Biochemist: The target is glucosamine 6-phosphate N-acetyltransferase.

Target sequence: MAYKEATKFDHMKKTGDYYITVVEDTYLGQIVATGTLIIEHKFIHACSKRGRIEEVVVSDECRGKQLGKLLVSALTLLSKKLDCYKITLECKPQNVAFYEKFGYSSSEETYMQKRFWD

Starting nanobody: QVQLQESGGGLVQPGGSLRLSCSASGSNKEFLLRGWYRQALGKQRELVANIFPHNIMEYIDSVKGRFTISRDNAKNMVYLQMNSLKPEDTAVYFCNALLSLPGGTLLLRLYWGQGTQVTVSS

This is the structural model for those sequences.
Amino acid sequence: MAYKEATKFDHMKKTGDYYITVVEDTYLGQIVATGTLIIEHKFIHACSKRGRIEEVVVSDECRGKQLGKLLVSALTLLSKKLDCYKITLECKPQNVAFYEKFGYSSSEETYMQKRFWD
Amino acid sequence: QVQLQESGGGLVQPGGSLRLSCSASGSNKEFLLRGWYRQALGKQRELVANIFPHNIMEYIDSVKGRFTISRDNAKNMVYLQMNSLKPEDTAVYFCNALLSLPGGTLLLRLYWGQGTQVTVSS
Repeated sequence: MAYKEATKFDHMKKTGDYYITVVEDTYLGQIVATGTLIIEHKFIHACSKRGRIEEVVVSDECRGKQLGKLLVSALTLLSKKLDCYKITLECKPQNVAFYEKFGYSSSEETYMQKRFWD
Repeated sequence: QVQLQESGGGLVQPGGSLRLSCSASGSNKEFLLRGWYRQALGKQRELVANIFPHNIMEYIDSVKGRFTISRDNAKNMVYLQMNSLKPEDTAVYFCNALLSLPGGTLLLRLYWGQGTQVTVSS
């Protein structure tokens, strides 16, 4: 982990609004997936909080094991345990049916981005 | 130390059935996920079925309608009922379990069994 990333990781941990979750495969003895649950504090809904899943990465050698879906399921349960009023994620269209089994529904909102670094 | 042990593999004719079992020992009884994976000769280990909390189940398309995953939490067991077996189901079958460790920052550990051979041939 480069120095810049290590310093950022420590900052995120200290704020308590970032839950960086890793999956260790005990047979391989290595980290095979990671993802982050971000807690967003809101004034609406009685000043409650919303979860957002970001930065889900699965190692190439675990392709076909669907560890991403497993990790998202774990972060969904964590968000509920942390008393979030909802949780959000972005997914490819082919995964929508899977997340609907966990009570997710599609939004009418469109994801928009403006890149500053090409 | 968590240990997983598969059983129930063997040789079966096409169209036949097998029931795989996976016992878990050495830990508390609540895993976030139990699942079955398989690895055919010369191929990568692939998902077969997962069972998530609240009995939400996922199967790969090639086994839907033929395989059923189930669990018995009191016995710390997970099962894979395999019906209408085909030669392409031949593989070593591995169970796994995902455990959330206590202590705050979320480290999830994925444990694997040693595998049980399933062979489907005439």

Every structure here is modelled, and every change in binding is a prediction, not a measurement. Residues are counted straight along each chain. The first trial makes four edits: methionine in place of Phe52 and arginine in place of Glu58, both in CDR2, with phenylalanine in place of Leu106 and asparagine in place of Arg109, both in CDR3. What happens?

Structural biologist: The modelled interaction gets far weaker, so the starting design remains the parent. Its Phe52 lies against the target's Leu70, Ser73, Phe98 and Phe102. Glu58 forms a salt bridge with the target's Lys69, Arg109 forms one with the target's Glu24, and Leu106 pairs backbone to backbone with Val22. The edited binder can't be placed with confidence, so its new contacts are unreadable. One likely problem is Arg58, which would bring a positive charge towards the positive Lys69, but the four edits can't be separated.

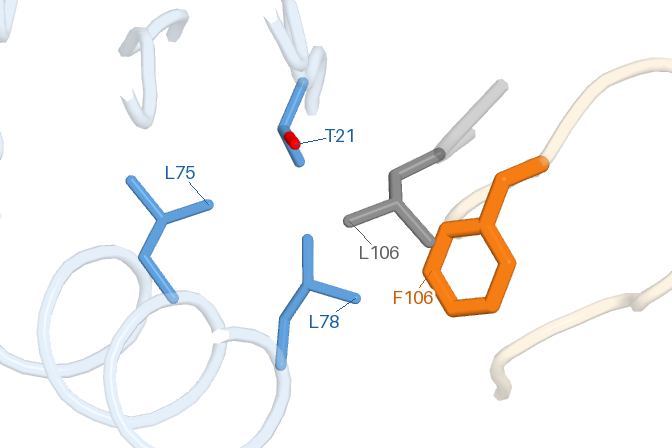
Phenylalanine in place of Leu106, laid onto the parent's pose, with the target's Thr21, Leu75 and Leu78; the old side chain is gray, the new one orange and the target's residues blue. Here and below, any dashes link polar atoms that lie close in one sampled model; the text counts only contacts that most of the models share.

Biochemist: From the same parent, the next trial puts valine in place of Ile56 in CDR2. In CDR3 it puts glutamate in place of Leu98, leucine in place of Arg109 and valine in place of Leu110.

Structural biologist: Again the modelled interaction becomes far weaker, and the parent stands. Ile56 had been resting on the target's Lys101 and Phe102, and Leu98 on its Leu70. Leu110 had been pairing through its backbone with Glu24 and Thr26. None of this can be traced in the variant, whose predicted placement is unreliable. Leu109 has no charge to offer Glu24, which probably hurts, though the blame may be shared.

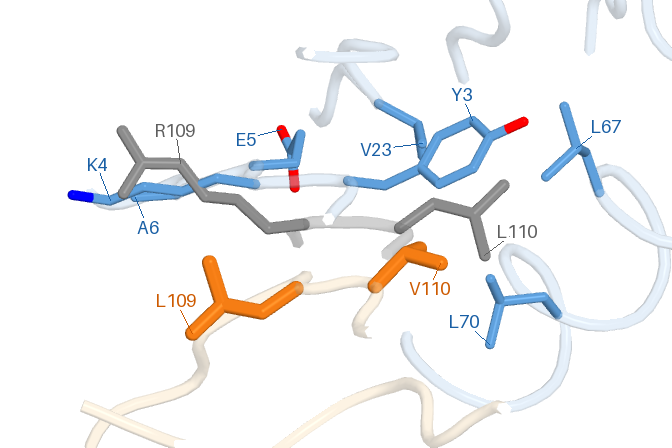
Valine in place of Leu110 and leucine in place of Arg109, with the target's Tyr3, Lys4, Glu5, Ala6, Val23, Leu67 and Leu70.

Biochemist: Now four edits within CDR3: proline in place of Gly103, tyrosine in place of Thr105, serine in place of Leu106 and isoleucine in place of Leu108. Neither Gly103 nor Thr105 has a steady contact with the target.

Structural biologist: This time the modelled interaction gets stronger, and all four edits carry forward into a new parent. The visible gain is at Tyr105, which now lies on the target's Ala74, Leu77 and Leu78, while its backbone hydrogen-bonds to Thr21. Ser106 keeps the backbone pairing with Val22. Ile108 keeps its pairing with Val22 and Glu24 and its packing on Thr21 and Val23. Pro103 still touches nothing steadily. A broad aromatic ring plausibly suits that nonpolar helix face, but the trial doesn't isolate it.

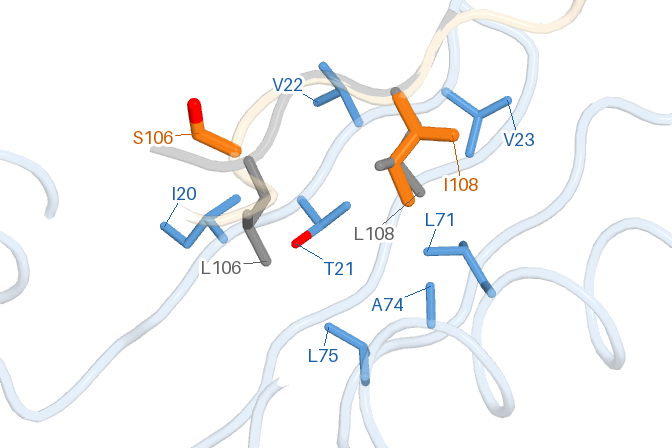
Isoleucine in place of Leu108 and serine in place of Leu106, with the target's Ile20, Thr21, Val22, Val23, Leu71, Ala74 and Leu75.

Biochemist: On the new parent, tryptophan goes in place of Leu33 in CDR1, phenylalanine in place of Glu58, tyrosine in place of Ile108 and glutamine in place of Tyr111 in CDR3.

Structural biologist: The modelled interaction gets far weaker, and the parent is kept. Before the edits, Leu33 sits on the target's Leu70 and Tyr111 on its Thr26, alongside the Glu58 salt bridge and the Ile108 contacts. Afterwards no dependable placement emerges. Phe58 can't replace the negative charge facing Lys69, a reasonable suspect among four.

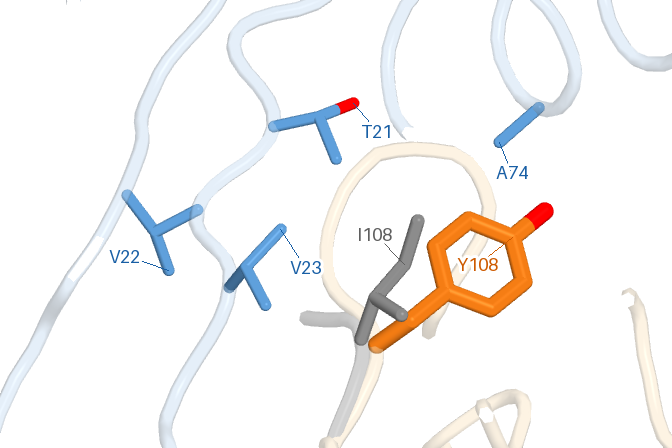
Tyrosine in place of Ile108, laid onto the parent's pose, with the target's Thr21, Val22, Val23 and Ala74.

Biochemist: Next come phenylalanine in place of Leu32 in CDR1, leucine in place of Glu58, asparagine in place of Tyr105 and threonine in place of Arg109.

Structural biologist: It's another large loss in the modelled interaction, and nothing carries forward. Leu32 makes only slight contact with the target's Ala74 and Leu77, but the other three positions matter more in the parent's pose. Two of the edits remove charges that pair with the target's Lys69 and Glu24, which may explain much of the loss. With the variant's position uncertain, that remains an inference.

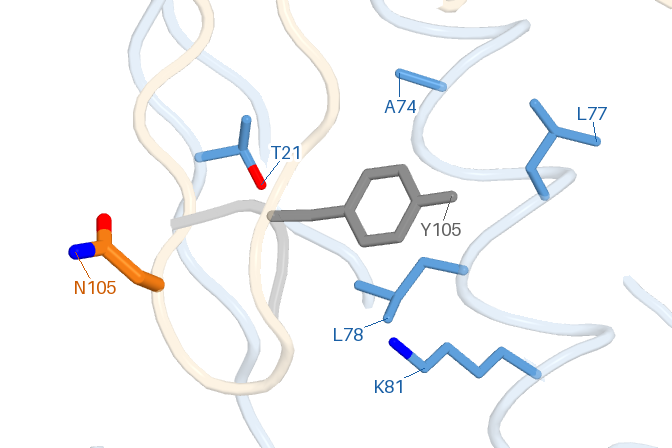
Asparagine in place of Tyr105, laid onto the parent's pose, with the target's Thr21, Ala74, Leu77, Leu78 and Lys81.

Biochemist: What about isoleucine in place of Leu32, threonine in place of Phe52, glutamate in place of Ser106 and valine in place of Ile108?

Structural biologist: The modelled interaction gets weaker, though this variant can be placed, and the parent holds. Thr52 loses the target's Leu70, Phe98 and Phe102 altogether, probably because it is small and has no ring. Val108 keeps its backbone pairing but no longer reaches Val23. Glu106 still pairs with Val22, and Ile32 settles on Leu77. The edits came together, so their shares are unknown.

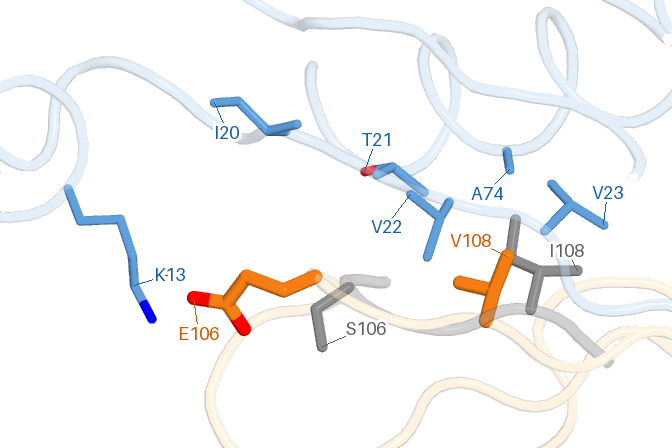
Valine in place of Ile108 and glutamate in place of Ser106, with the target's Lys13, Ile20, Thr21, Val22, Val23 and Ala74.

Biochemist: The following trial combines valine in place of Ile56, threonine in place of Ser106, serine in place of Ile108 and isoleucine in place of Arg109.

Structural biologist: The modelled interaction weakens, leaving the parent unchanged. Val56 still touches Lys101 and Phe102 and adds Phe98, while Thr106 adds the target's Phe9. Against that, Ser108 drops its packing on Thr21 and Val23, and Ile109 gives up the salt bridge with Glu24. Losing nonpolar contact and a charge pair together could outweigh the small gains.

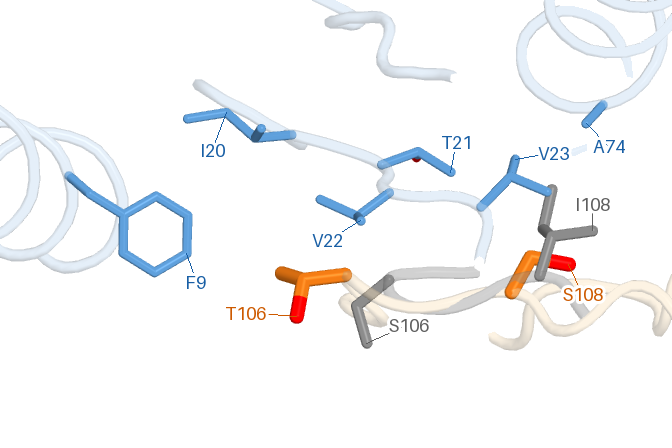
Serine in place of Ile108 and threonine in place of Ser106, with the target's Phe9, Ile20, Thr21, Val22, Val23 and Ala74.

Biochemist: Here is a single edit: phenylalanine in place of Tyr105.

Structural biologist: The modelled interaction is essentially unchanged, and the parent keeps its tyrosine. Phe105 retains the backbone hydrogen bond to Thr21 and the packing on Ala74, Leu77 and Leu78, and also touches Lys81. The ring seems to matter here more than the hydroxyl.

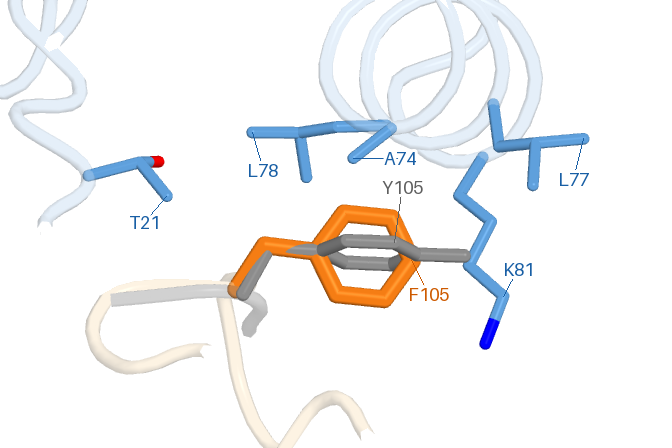
Phenylalanine in place of Tyr105, with the target's Thr21, Ala74, Leu77, Leu78 and Lys81.

Biochemist: Then glutamate in place of Leu33, serine in place of Ile108 and serine in place of Arg109.

Structural biologist: That makes the modelled interaction weaker, so the edits are dropped. Glu33 still lies against Leu70. Ser108 keeps only its backbone pairing, and Ser109 has just a faint touch on Glu24 and Thr26. An uncharged serine can't replace the salt bridge, a likely part of the loss, though no edit is isolated.

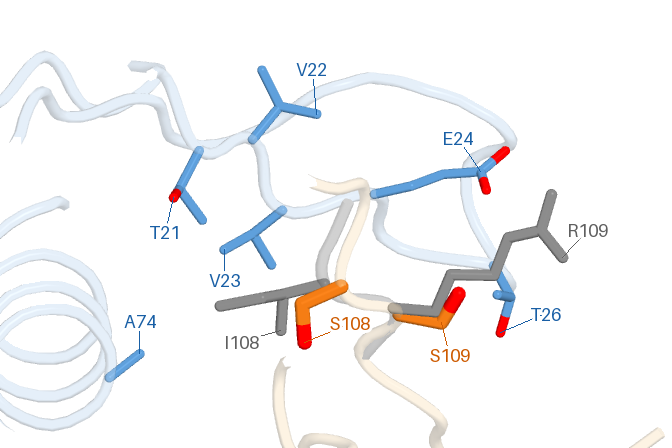
Serine in place of Ile108 and serine in place of Arg109, with the target's Thr21, Val22, Val23, Glu24, Thr26 and Ala74.

Biochemist: Now methionine in place of Ile56, isoleucine in place of Tyr105 and phenylalanine in place of Leu107, a CDR3 residue that only grazes Val22 and Glu24.

Structural biologist: The modelled interaction gets weaker, and the parent survives. Phe107 does pack more firmly on Val22 and Glu24, but Met56 and Ile105 both lose steady contact with the target. The whole binder also shifts, so the contacts don't reveal which edit is responsible.

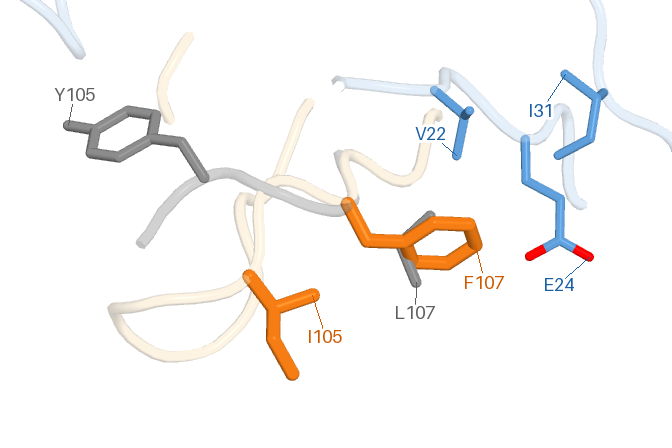
Isoleucine in place of Tyr105 and phenylalanine in place of Leu107, with the old binder laid onto the new pose and the target's Val22, Glu24 and Ile31.

Biochemist: Another single edit: aspartate in place of Phe52.

Structural biologist: The modelled interaction becomes weaker, this time with only one edit to account for it. Asp52 leaves Leu70, Phe98 and Phe102 and merely brushes Leu77. A small charged group is probably a poor match for that largely nonpolar patch. Tyr105 gains a hydrogen bond to the target's Lys81, but that doesn't rescue the variant, and Phe52 stays.

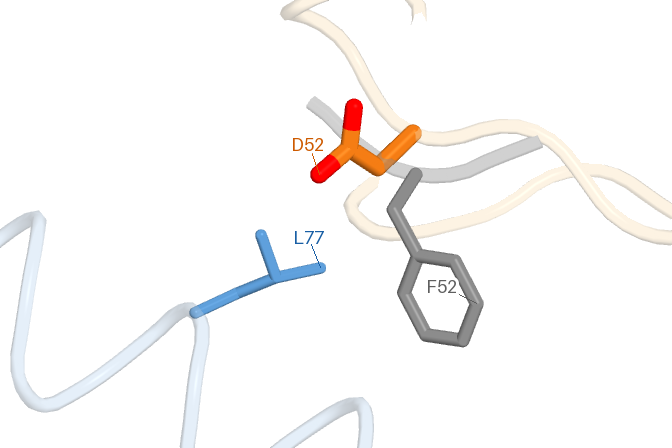
Aspartate in place of Phe52, with the old binder laid onto the new pose and the target's Leu77.

Biochemist: And tyrosine in place of Phe52?

Structural biologist: There's no real change in the modelled interaction, and the parent retains phenylalanine. Tyr52 stays on Leu70, Phe98 and Phe102 and also touches Lys69 and Ser73. Keeping an aromatic ring appears to be enough.

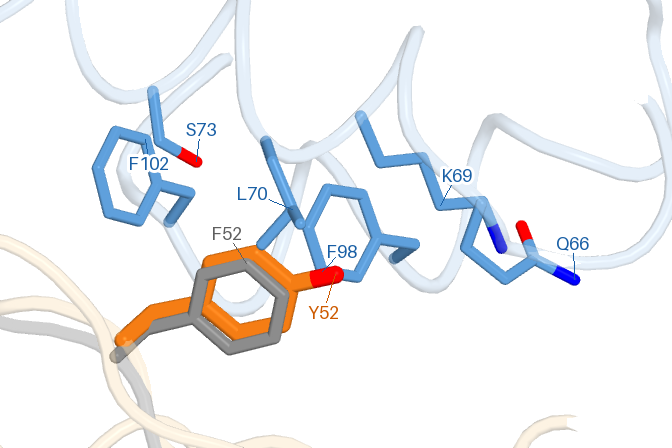
Tyrosine in place of Phe52, with the target's Gln66, Lys69, Leu70, Ser73, Phe98 and Phe102.

Biochemist: Next, asparagine in place of Leu110, alone. In the parent, that residue's backbone pairs with Glu24 and Thr26, and it also packs on Asp25.

Structural biologist: The modelled interaction gets far weaker from this one edit, and the parent remains. The predicted placement is no longer trustworthy. Asparagine is polar where leucine is not, but the contacts don't show why the cost is so large.

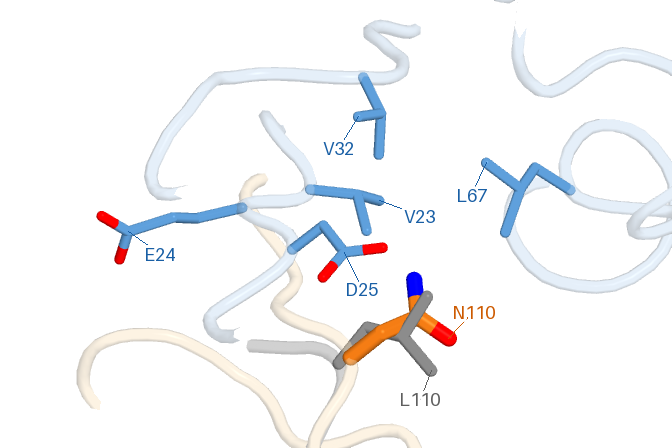
Asparagine in place of Leu110, laid onto the parent's pose, with the target's Val23, Glu24, Asp25, Val32 and Leu67.

Biochemist: Four more together: valine in place of Leu32, tyrosine in place of Phe52, isoleucine in place of Ser106 and valine in place of Leu110.

Structural biologist: The modelled interaction weakens, and none of the four is adopted. Val110 and Ile106 keep their listed contacts. Elsewhere, framework residues Tyr37 and Trp112 let go of the target's Lys65. Tyr52 was neutral alone, so the loss may lie in the other edits or the combination; the contacts don't settle it.

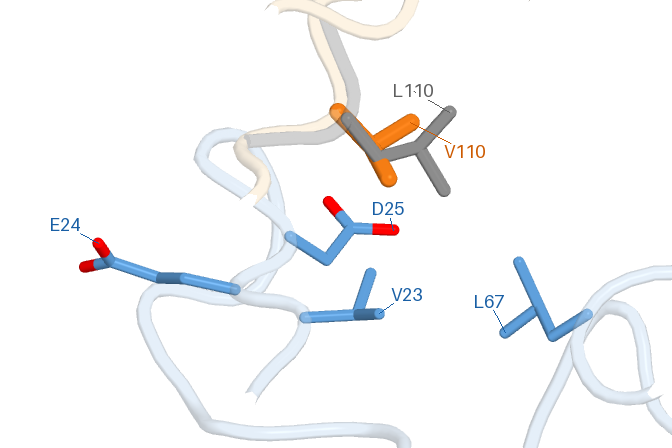
Valine in place of Leu110, with the target's Val23, Glu24, Asp25 and Leu67.

Biochemist: Tyrosine in place of Leu98 is the next edit, on its own.

Structural biologist: The modelled interaction gets stronger, and Tyr98 joins the parent. Leu98 touched only Leu70, whereas Tyr98 packs on Val23, Leu67 and Leu70. Its larger aromatic surface probably helps, even though Trp112 loses a hydrogen bond to Asp25.

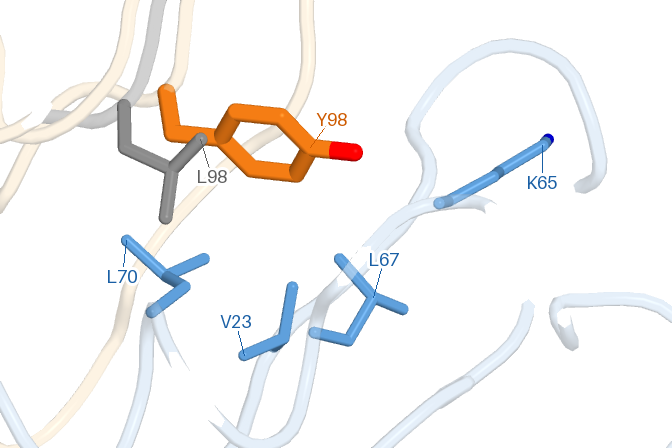
Tyrosine in place of Leu98, with the target's Val23, Lys65, Leu67 and Leu70.

Biochemist: With Tyr98 in place, the next trial puts aspartate in place of Asn28 and asparagine in place of Lys29, both in CDR1, and isoleucine in place of Leu99 in CDR3. None has a steady contact with the target.

Structural biologist: The modelled interaction gets stronger again, and all three edits are carried forward. Yet none of the new residues touches the target steadily either. The only listed change is Tyr105 packing on Lys81, so the contacts leave the gain largely unexplained.

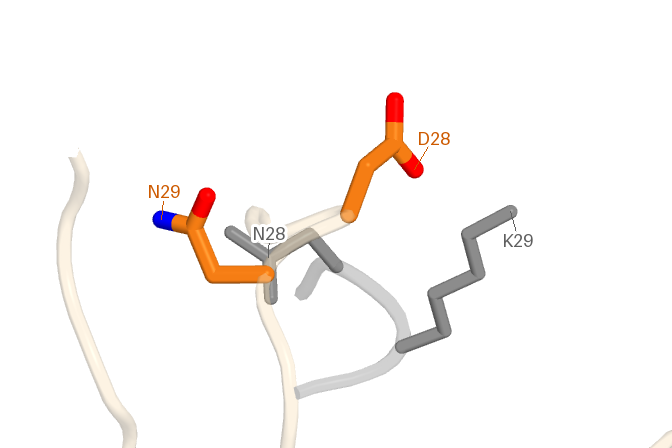
Aspartate in place of Asn28 and asparagine in place of Lys29, with no target residue close enough to be drawn.

Biochemist: Finally for CDR2, aspartate in place of Glu58?

Structural biologist: The modelled interaction stays about level, so the parent keeps Glu58. Asp58 preserves the salt bridge with Lys69 and adds a hydrogen bond to Gln66, but loses Phe98. The retained negative charge is the likely reason so little changes.

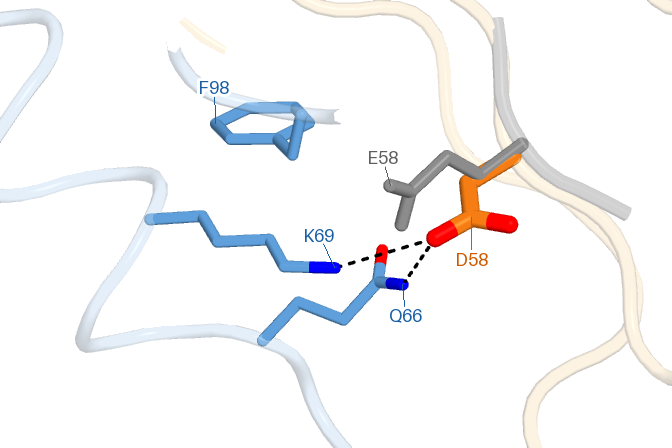
Aspartate in place of Glu58, with the target's Gln66, Lys69 and Phe98.

Biochemist: Which design comes out best overall?

Structural biologist: The parent from that last comparison, with Asp28, Asn29, Tyr98, Ile99, Pro103, Tyr105, Ser106 and Ile108. Its modelled interaction is far stronger than the starting design's.

Final sequence: QVQLQESGGGLVQPGGSLRLSCSASGSDNEFLLRGWYRQALGKQRELVANIFPHNIMEYIDSVKGRFTISRDNAKNMVYLQMNSLKPEDTAVYFCNAYISLPPGYSLIRLYWGQGTQVTVSS

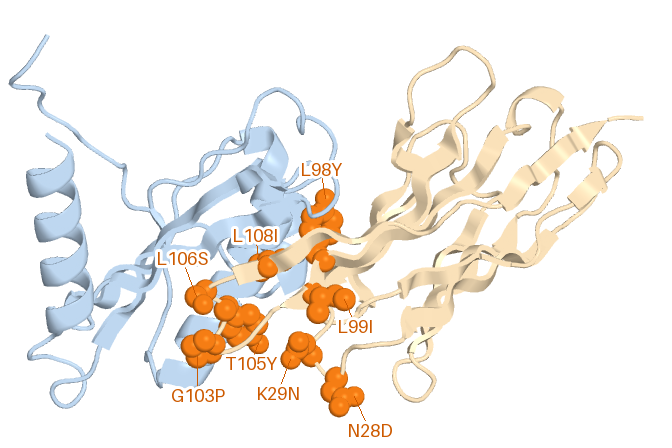
The whole final complex, with the target pale blue, the binder pale orange and the side chains that differ from the start shown as orange spheres.

Biochemist: So what does this target want from a binder?

Structural biologist: The predictions favor aromatic rings against its nonpolar helix surfaces. At position 52, phenylalanine and tyrosine are equivalent alone, while aspartate is worse. Position 105 accepts either ring, and tyrosine at 98 beats leucine.

They also favor matched charges: a negative residue at 58 facing Lys69, and Arg109 facing Glu24. Every trial that removed either charge came out weaker, though always alongside other edits.

Along the target's strand, CDR3 pairs backbone to backbone with Val22, Glu24 and Thr26. Isoleucine at 108 adds packing on Thr21 and Val23 that serine loses, though serine was never tested alone. Leucine is the safe choice at 110, where asparagine alone is very costly.

Avoid placing small or charged side chains at 52, or giving up the charges at 58 and 109. And stay cautious about 28, 29 and 99: their combined edit helps in the model, but the contacts don't say why.